This site on a bacterial YopX protein domain-containing protein mixes aromatic rings with acidic and amide side chains, spread over strands and loops. A binder has to cover the rings while giving the polar groups partners to replace the water they lose. The binder here is a nanobody, and each candidate edits the template, meaning the best design so far. All structures and binding changes are computed predictions, with nothing measured.

Target sequence: MMIKDILGNYSIIGTNQNESDETYNGTLSLSLDEKNRIIAKWLINKSQEQFGVGFFKENILVINFNYVGDENNTYFGTVVYKCFTKDILEGFWSEEYGNPQFLGSENCFRIKDKKELPS

Starting nanobody, numbered sequentially along the chain: EVQVVESGGGLVQPGGSLRLSCAASGFSASDPPPDIAWYRQAPGNQHERVAIIFPNGRTYYPDSVKGRFTISRDNAKNTGYLQMNSLKSEDTAVYYCARTLRYFRRPVTKTYWGQGTQVTVSS

Here is the predicted structure of the unmutated complex.
Amino acid sequence: MMIKDILGNYSIIGTNQNESDETYNGTLSLSLDEKNRIIAKWLINKSQEQFGVGFFKENILVINFNYVGDENNTYFGTVVYKCFTKDILEGFWSEEYGNPQFLGSENCFRIKDKKELPS
Amino acid sequence: EVQVVESGGGLVQPGGSLRLSCAASGFSASDPPPDIAWYRQAPGNQHERVAIIFPNGRTYYPDSVKGRFTISRDNAKNTGYLQMNSLKSEDTAVYYCARTLRYFRRPVTKTYWGQGTQVTVSS
Repeated sequence: MMIKDILGNYSIIGTNQNESDETYNGTLSLSLDEKNRIIAKWLINKSQEQFGVGFFKENILVINFNYVGDENNTYFGTVVYKCFTKDILEGFWSEEYGNPQFLGSENCFRIKDKKELPS
Repeated sequence: EVQVVESGGGLVQPGGSLRLSCAASGFSASDPPPDIAWYRQAPGNQHERVAIIFPNGRTYYPDSVKGRFTISRDNAKNTGYLQMNSLKSEDTAVYYCARTLRYFRRPVTKTYWGQGTQVTVSS
């Protein structure tokens, strides 16, 4: 599977890095910058934007993500996806200060839409 | 049960100093480290946040206390601190510690408050 095969937009569902079974929903957009770095953009629960830069090797996508919270404080983490198909990514993640004994989960399902046009 | 307990309030003369402590217990090992903040409320006023410290150690203060108040945290002891220097009569208030858990990919927050500790600045 080539890097270009995983680009595009995905609906996501995941769980947080804790013992709770509560889920979150959102979208993930994957694109390339001019240096062919993977650029990730999430919108979580229609309100929280998260951003990341990543790389792809052997059907594994690794993204270093961040988001901005209260008083413009930036929070960092890492997500790893197994790319089963061009349409299905299965991932786990940890934030920088999270307890590493608990990982968040995130599954991504390609949105079959032509809305990948540059804006 | 999560408990948040403030201590260190009292009566002090103008120009004096106090150190407030915010001890917490009952959080799960899986909970993320909280944001820790101090708020104050004088009679007839709304709450004012006077300090916040994030898990990465970054801090923020409003102009009313900047340079006089210092927030810190000791994560191993689950304790936050507010050092208050150069106290003025207008700093007289009940001071509350607030600890906010943020669940990262879900924009849900949970804030736990202490009962408050009185600070009185009077000659």

## Candidate 1: Ser30Lys and Pro107Gln

In the binder's CDR1, Ser30 lies against target Asn18, Glu19 and Phe102 and hydrogen-bonds to the Glu19 backbone. Pro107, in CDR3, touches target Asn45. Checked in silico, Ser30Lys with Pro107Gln looks like a downgrade. No reliable pose emerges, so contacts cannot explain the result or divide the blame.

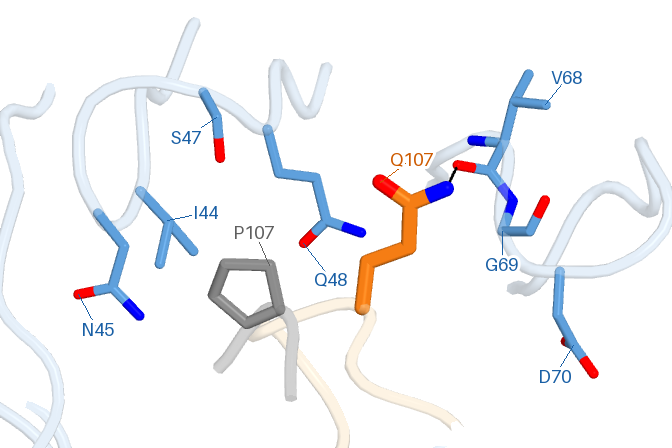
Pro107Gln near target Ile44, Asn45 and Gln48, with the old side chain gray, the new one orange and the target's residues blue. Throughout, dashed lines are the polar contacts of just the one model drawn; some don't hold up in repeat predictions, and the text doesn't count them.

## Candidate 2: Asn56Thr

Asn56, in CDR2, hydrogen-bonds to target Asn73 and rests against Tyr97. If this template takes on Asn56Thr, its engagement with the target is predicted to be severely impaired. The new pose is uncertain. Threonine is shorter and branches near the backbone, which may fit poorly in the starting interface.

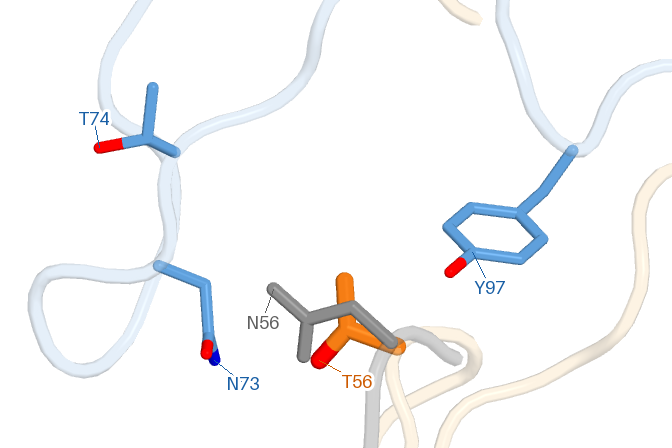
Asn56Thr beside target Asn73, Thr74 and Tyr97.

## Candidate 3: Ser30Gln and Arg105Tyr

Binder Ser30 meets the target loop around Glu19. Arg105, in CDR3, sits among target Tyr24, Trp42, Phe65 and Trp93, hydrogen-bonds to Gln50 and forms a salt bridge with target Glu106. The computed verdict on this variant is strongly detrimental. There is no dependable pose, but tyrosine cannot supply arginine's charge, a plausible part of the cost.

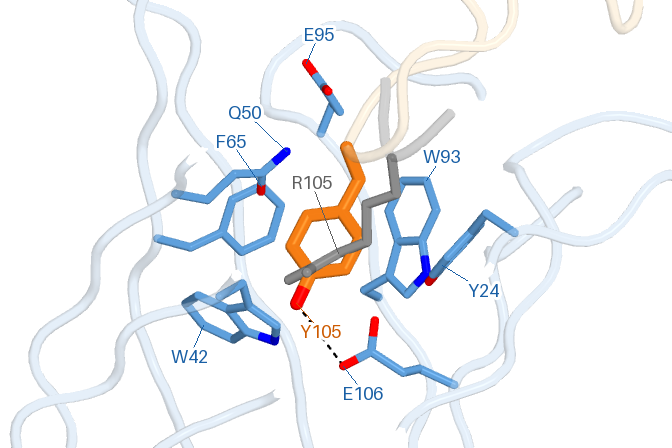
Arg105Tyr among target Tyr24, Trp42, Trp93 and Glu106.

## Candidate 4: Ala29Pro and Tyr60Asn

The backbone of CDR1's Ala29 hydrogen-bonds to target Asn99, while CDR2's Tyr60 leans on target Glu71. With both edits, predicted affinity is diminished versus the template. Removing the ring could cost packing, though the pose is too uncertain to confirm this.

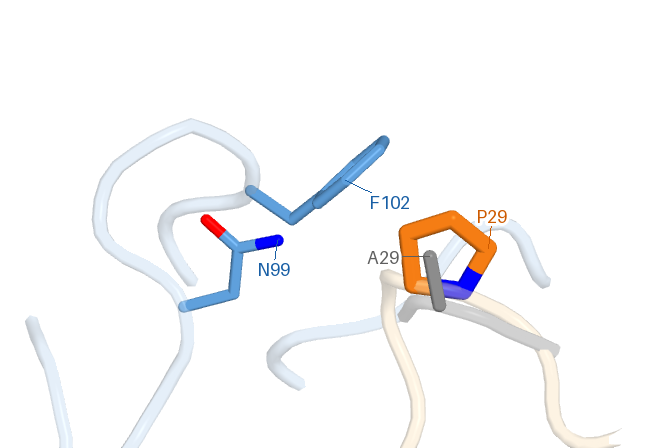
Ala29Pro beside target Asn99 and Phe102.

## Candidate 5: Phe54Arg and Tyr60His

These edits replace two CDR2 aromatics: Phe54 covers target Asp70, Glu71 and Asn73, and Tyr60 also touches Glu71. In silico, the pair looks like a major downgrade. No trustworthy placement is available to explain why. Adding a positive charge near acids apparently does not make up for whatever the two original rings provide.

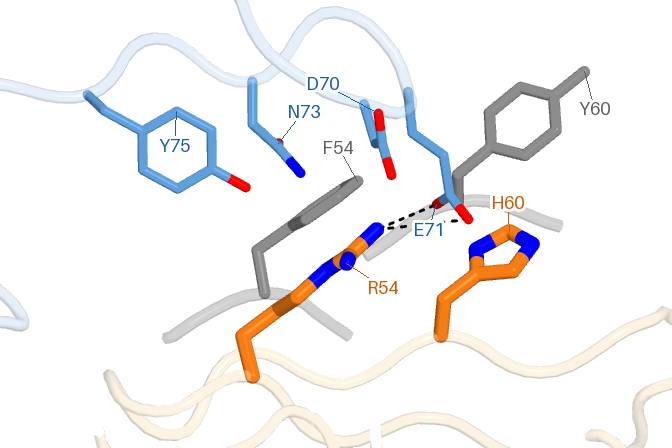
Phe54Arg and Tyr60His near target Asp70, Glu71 and Asn73.

## Candidate 6: Pro55Ile

Pro55, in CDR2, rests against target Tyr97. If the binder takes on Pro55Ile, its engagement is expected to be enhanced, and this candidate becomes the template.

Ile55 keeps the Tyr97 contact. Binder Asp31 gains a hydrogen bond to target Asn18, and Arg105 gains backbone hydrogen bonds with target Gln50 and Glu95, while binder Pro33, Asp35 and Arg49 give up contacts. Replacing proline may let the loop settle differently while keeping a hydrophobic group against the ring.

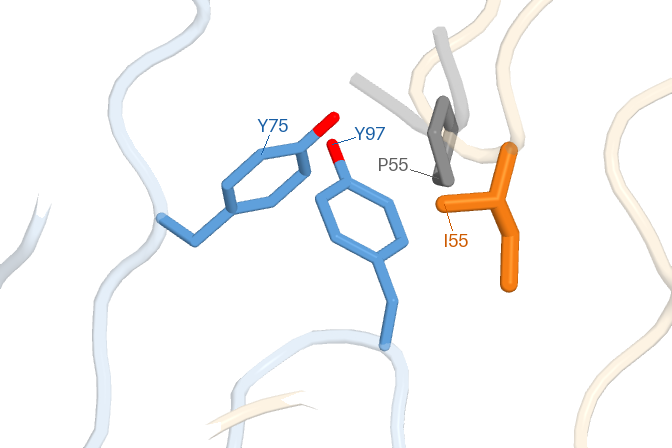
Pro55Ile beside target Tyr75 and Tyr97.

## Candidate 7: Tyr60Asn and Arg105Leu

Binder Tyr60 touches target Glu71 and hydrogen-bonds to its backbone, and Arg105 occupies the aromatic pocket, paired with target Glu106. The modelled verdict on the two edits is heavily detrimental.

Asn60 only grazes Glu71, and Leu105 contacts target Tyr24 alone. Losing the pocket interactions probably matters, but CDR2 also loses contact with target Asp70, and the edits are not separated.

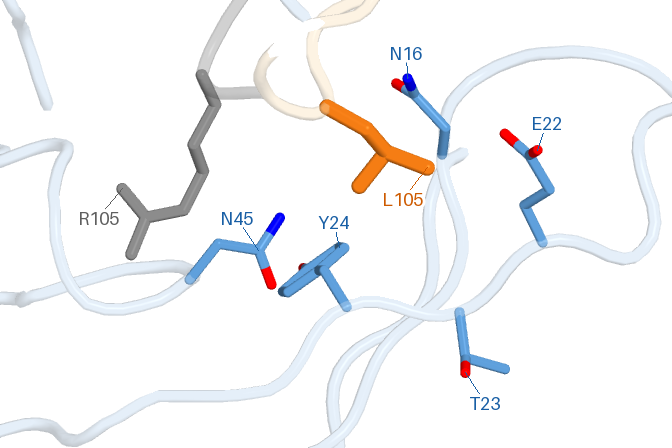
Arg105Leu near target Asn16, Glu22 and Tyr24, with the old binder laid onto the new pose.

## Candidate 8: Arg105Tyr

This edit changes only binder Arg105, which contacts target Trp42, Gln50, Phe65, Trp93 and Glu106. Predicted affinity falls far below the template's.

Tyr105 still lies against target Tyr24, Trp42, Ile44, Gln50 and Trp93, but makes neither the salt bridge nor arginine's hydrogen bonds. Filling this pocket with a ring therefore seems insufficient without the polar interactions.

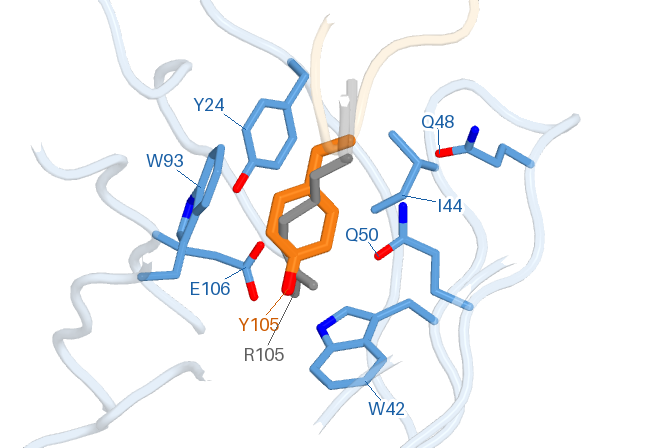
Arg105Tyr among target Tyr24, Trp42, Ile44, Gln50 and Trp93.

## Candidate 9: Arg105Ser

Binder Arg105 reaches past the target's rings to its Glu106, and this edit substitutes a small polar side chain. Checked computationally, Arg105Ser looks like a steep downgrade.

Ser105 hydrogen-bonds to target Asn16 and touches Tyr24. It appears too short to reach arginine's other partners, and it has no charge to offer the acid.

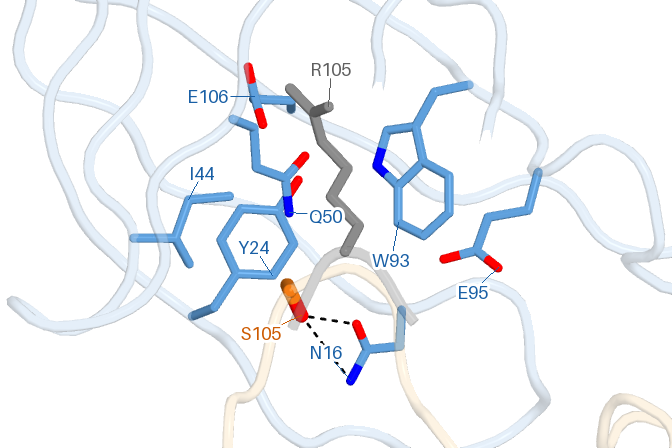
Arg105Ser with target Asn16, Tyr24, Trp93 and Glu106.

## Candidate 10: Phe54Tyr and Thr109Lys

Binder Phe54 lies over target Asp70, Glu71 and Asn73, whereas Thr109, in CDR3, has no lasting target contact. With both edits, engagement is predicted to be enhanced, and both pass into the template.

Tyr54 stays against Asp70 and Glu71 and adds a hydrogen bond to Glu71. Lys109 forms a salt bridge with Asp70 as binder Arg49 loses its own. Keeping the ring while adding a donor and a positive charge plausibly suits this acidic patch, though either edit could carry the gain.

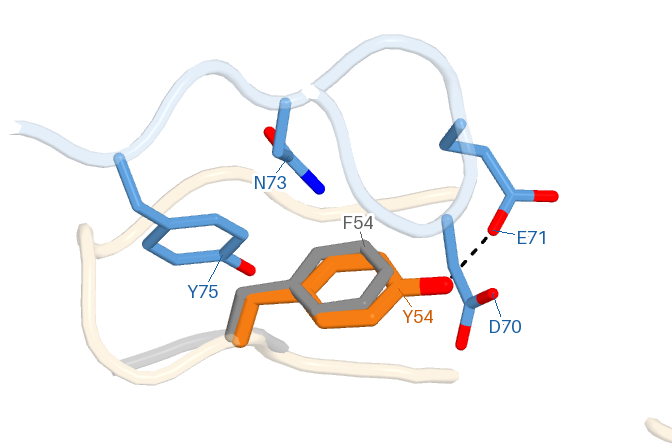
Phe54Tyr beside target Asp70, Glu71 and Asn73.

## Candidate 11: Arg58Lys

In this template, CDR2's Arg58 hydrogen-bonds to target Asn73. The computed verdict on Arg58Lys is inconsequential, and the template keeps arginine.

Lys58 scarcely reaches Asn73, but binder Tyr60 picks up a hydrogen bond to it. One polar partner may simply be standing in for another.

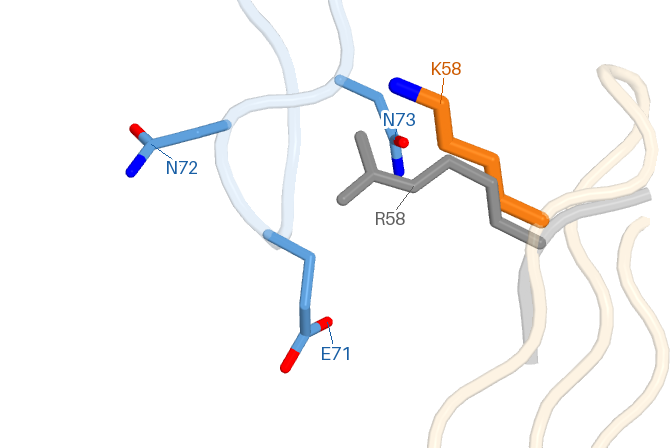
Arg58Lys near target Glu71, Asn72 and Asn73.

## Candidate 12: Tyr103Thr and Arg105Thr

Within CDR3, Tyr103 touches target Asn16, and Arg105 fills the pocket lined by target Trp42, Phe65 and Trp93. With threonine at both positions, modelled affinity is greatly diminished versus the template.

Thr103 makes a backbone hydrogen bond to target Asn18, and Thr105 shifts to target Tyr67 and Glu95. Binder Arg106 leaves target Glu22 for Ile44, Gln50 and Trp93. The loop seems to rearrange, moving the neighbouring arginine toward the pocket without restoring the salt bridge there.

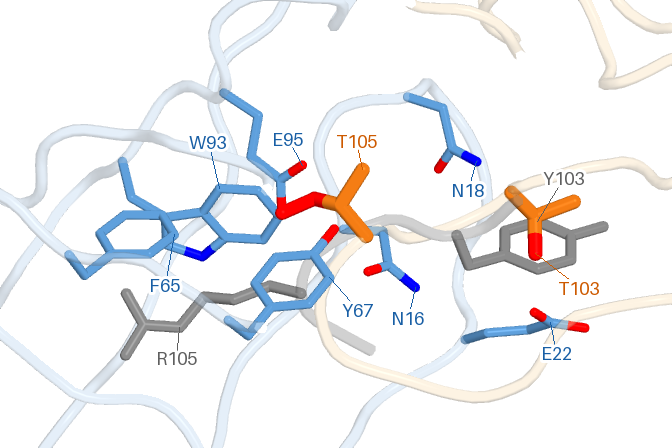
Arg105Thr and Tyr103Thr near target Asn16, Asn18, Tyr67 and Glu95.

## Candidate 13: Asn56Thr and Arg106Glu

Binder Asn56 contacts target Asn73 and Tyr97. Binder Arg106, in CDR3, forms a salt bridge with target Glu22 and touches Tyr24. Checked in silico, the pair looks like an upgrade, and both edits join the template.

Thr56 keeps the Asn73 hydrogen bond and nestles against target Asn73 and Tyr75. The binder's new Glu106 hydrogen-bonds to target Asn16 and stays against Tyr24, to which Arg105 now hydrogen-bonds. Asn56Thr alone was very damaging in the starting design, so either the intervening edits accommodate it or Arg106Glu compensates, perhaps by seating CDR3 better.

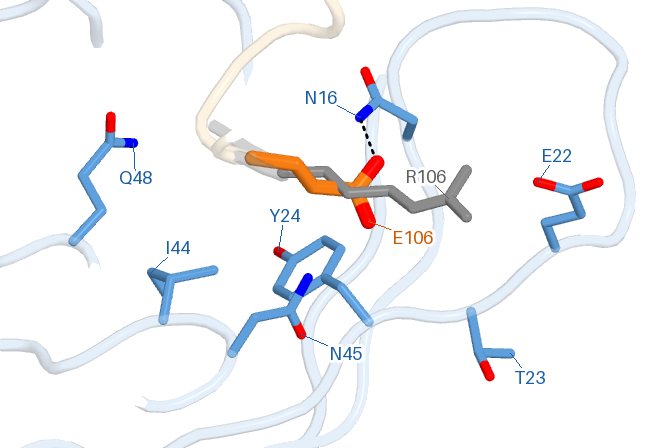
Arg106Glu beside target Asn16, Glu22 and Tyr24.

## Candidate 14: Tyr60Asn and Pro107Gly

Binder Tyr60 lies along target Glu71 and bonds to its backbone, and Pro107 meets target Asn45 and Gln48. If the binder takes on both edits, its engagement is expected to be impaired.

Asn60 hydrogen-bonds to Glu71 but lacks the ring's packing, and Gly107 holds no consistent contact. Binder Arg102 also switches its salt bridge from target Glu95 to Asp70. Reduced contact surface and a looser CDR3 could both contribute.

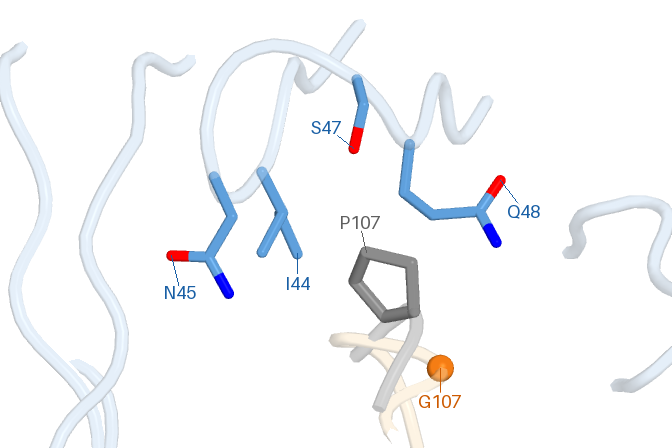
Pro107Gly near target Ile44, Asn45 and Gln48.

## Candidate 15: Ala29Pro and Phe104Leu

Binder Ala29 has a backbone hydrogen bond to target Asn99. Phe104, in CDR3, has one to target Asn16 and lies against Gln17, Trp93, Glu95, Tyr97 and Gly98. The variant's predicted effect is inconsequential, and neither edit is kept.

Both backbone bonds survive, and Leu104 retains the Gln17, Trp93 and Glu95 contacts. A smaller hydrophobic side chain may suffice here, although the two edits could have offsetting effects.

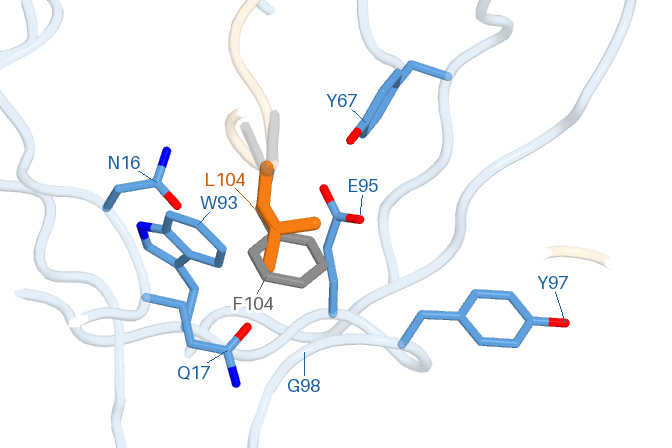
Phe104Leu among target Asn16, Gln17, Trp93 and Tyr97.

## Candidate 16: Arg58Asp and Arg105Lys

Binder Arg58 hydrogen-bonds to the backbone of target Asn72, while Arg105 bonds to target Tyr24 and Gln50 and pairs with target Glu106. With both edits, computed affinity drops sharply relative to the template.

Lys105 preserves the salt bridge and much of the aromatic contact, but loses part of the hydrogen-bond network. Asp58 hardly meets target Asn73. Charge alone may be inadequate at position 105, though placing an acid near target Asp70 and Glu71 could also be responsible.

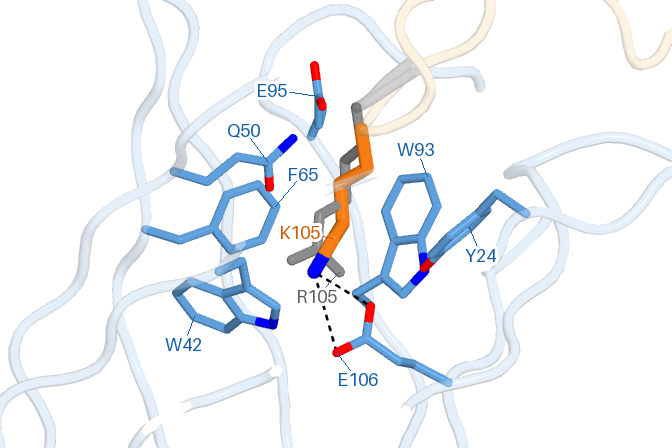
Arg105Lys among target Tyr24, Gln50, Phe65, Trp93 and Glu106.

## Candidate 17: Arg105Ile

Binder Arg105 combines its salt bridge and hydrogen bonds with contacts to target Phe65, Trp93 and Glu95. In silico, Arg105Ile looks like a large downgrade.

Ile105 touches target Asn16, Tyr24, Ile44 and Trp93 and makes a backbone hydrogen bond to Asn16. Its hydrocarbon side chain offers nothing to target Gln50 or Glu106, which probably accounts for much of the loss.

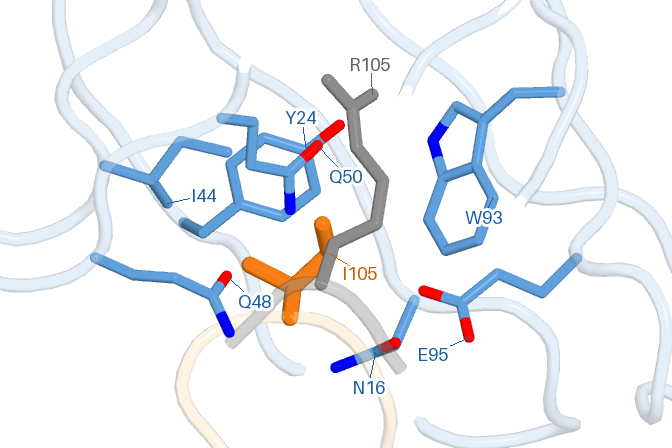
Arg105Ile near target Asn16, Tyr24, Ile44 and Trp93.

## The resulting design

The best design is candidate 13, carrying Phe54Tyr, Pro55Ile, Asn56Thr, Arg106Glu and Thr109Lys. It is predicted to be a far better binder than the starting nanobody, with moderate confidence in the modelled interface.

Final sequence: EVQVVESGGGLVQPGGSLRLSCAASGFSASDPPPDIAWYRQAPGNQHERVAIIYITGRTYYPDSVKGRFTISRDNAKNTGYLQMNSLKSEDTAVYYCARTLRYFREPVKKTYWGQGTQVTVSS

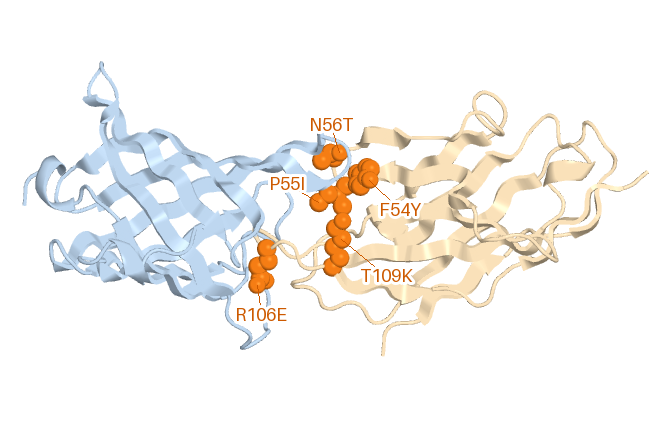
The whole final complex, with the target pale blue, the binder pale orange and the side chains that differ from the start as orange spheres.

## What the target wants

Above all, the predictions favor arginine at binder position 105. Its flat, charged guanidinium group can lie against aromatic rings, donate hydrogen bonds and pair with target Glu106 all at once. Tyrosine, serine and isoleucine each carry a large predicted cost alone, as do the paired edits containing leucine, threonine or lysine. Nearby, the favored CDR3 has a hydrophobic residue at 104 and proline at 107, though both were only edited in pairs. Binder position 106 need not be positive, since glutamate is favored there alongside Thr56.

In CDR2, the predictions favor isoleucine over proline at 55, against target Tyr97. The acidic patch at target Asp70 and Glu71 is best served by binder Tyr54, Tyr60 and Lys109, while position 58 accepts arginine or lysine. Every candidate that replaces Tyr60 fares worse, although always with a second edit present.

The predictions argue against trading these rings for smaller or charged side chains, and against judging an edit by charge alone. They also caution against assuming that a result transfers between templates: threonine at 56 is costly by itself in the starting design, yet belongs to the best one.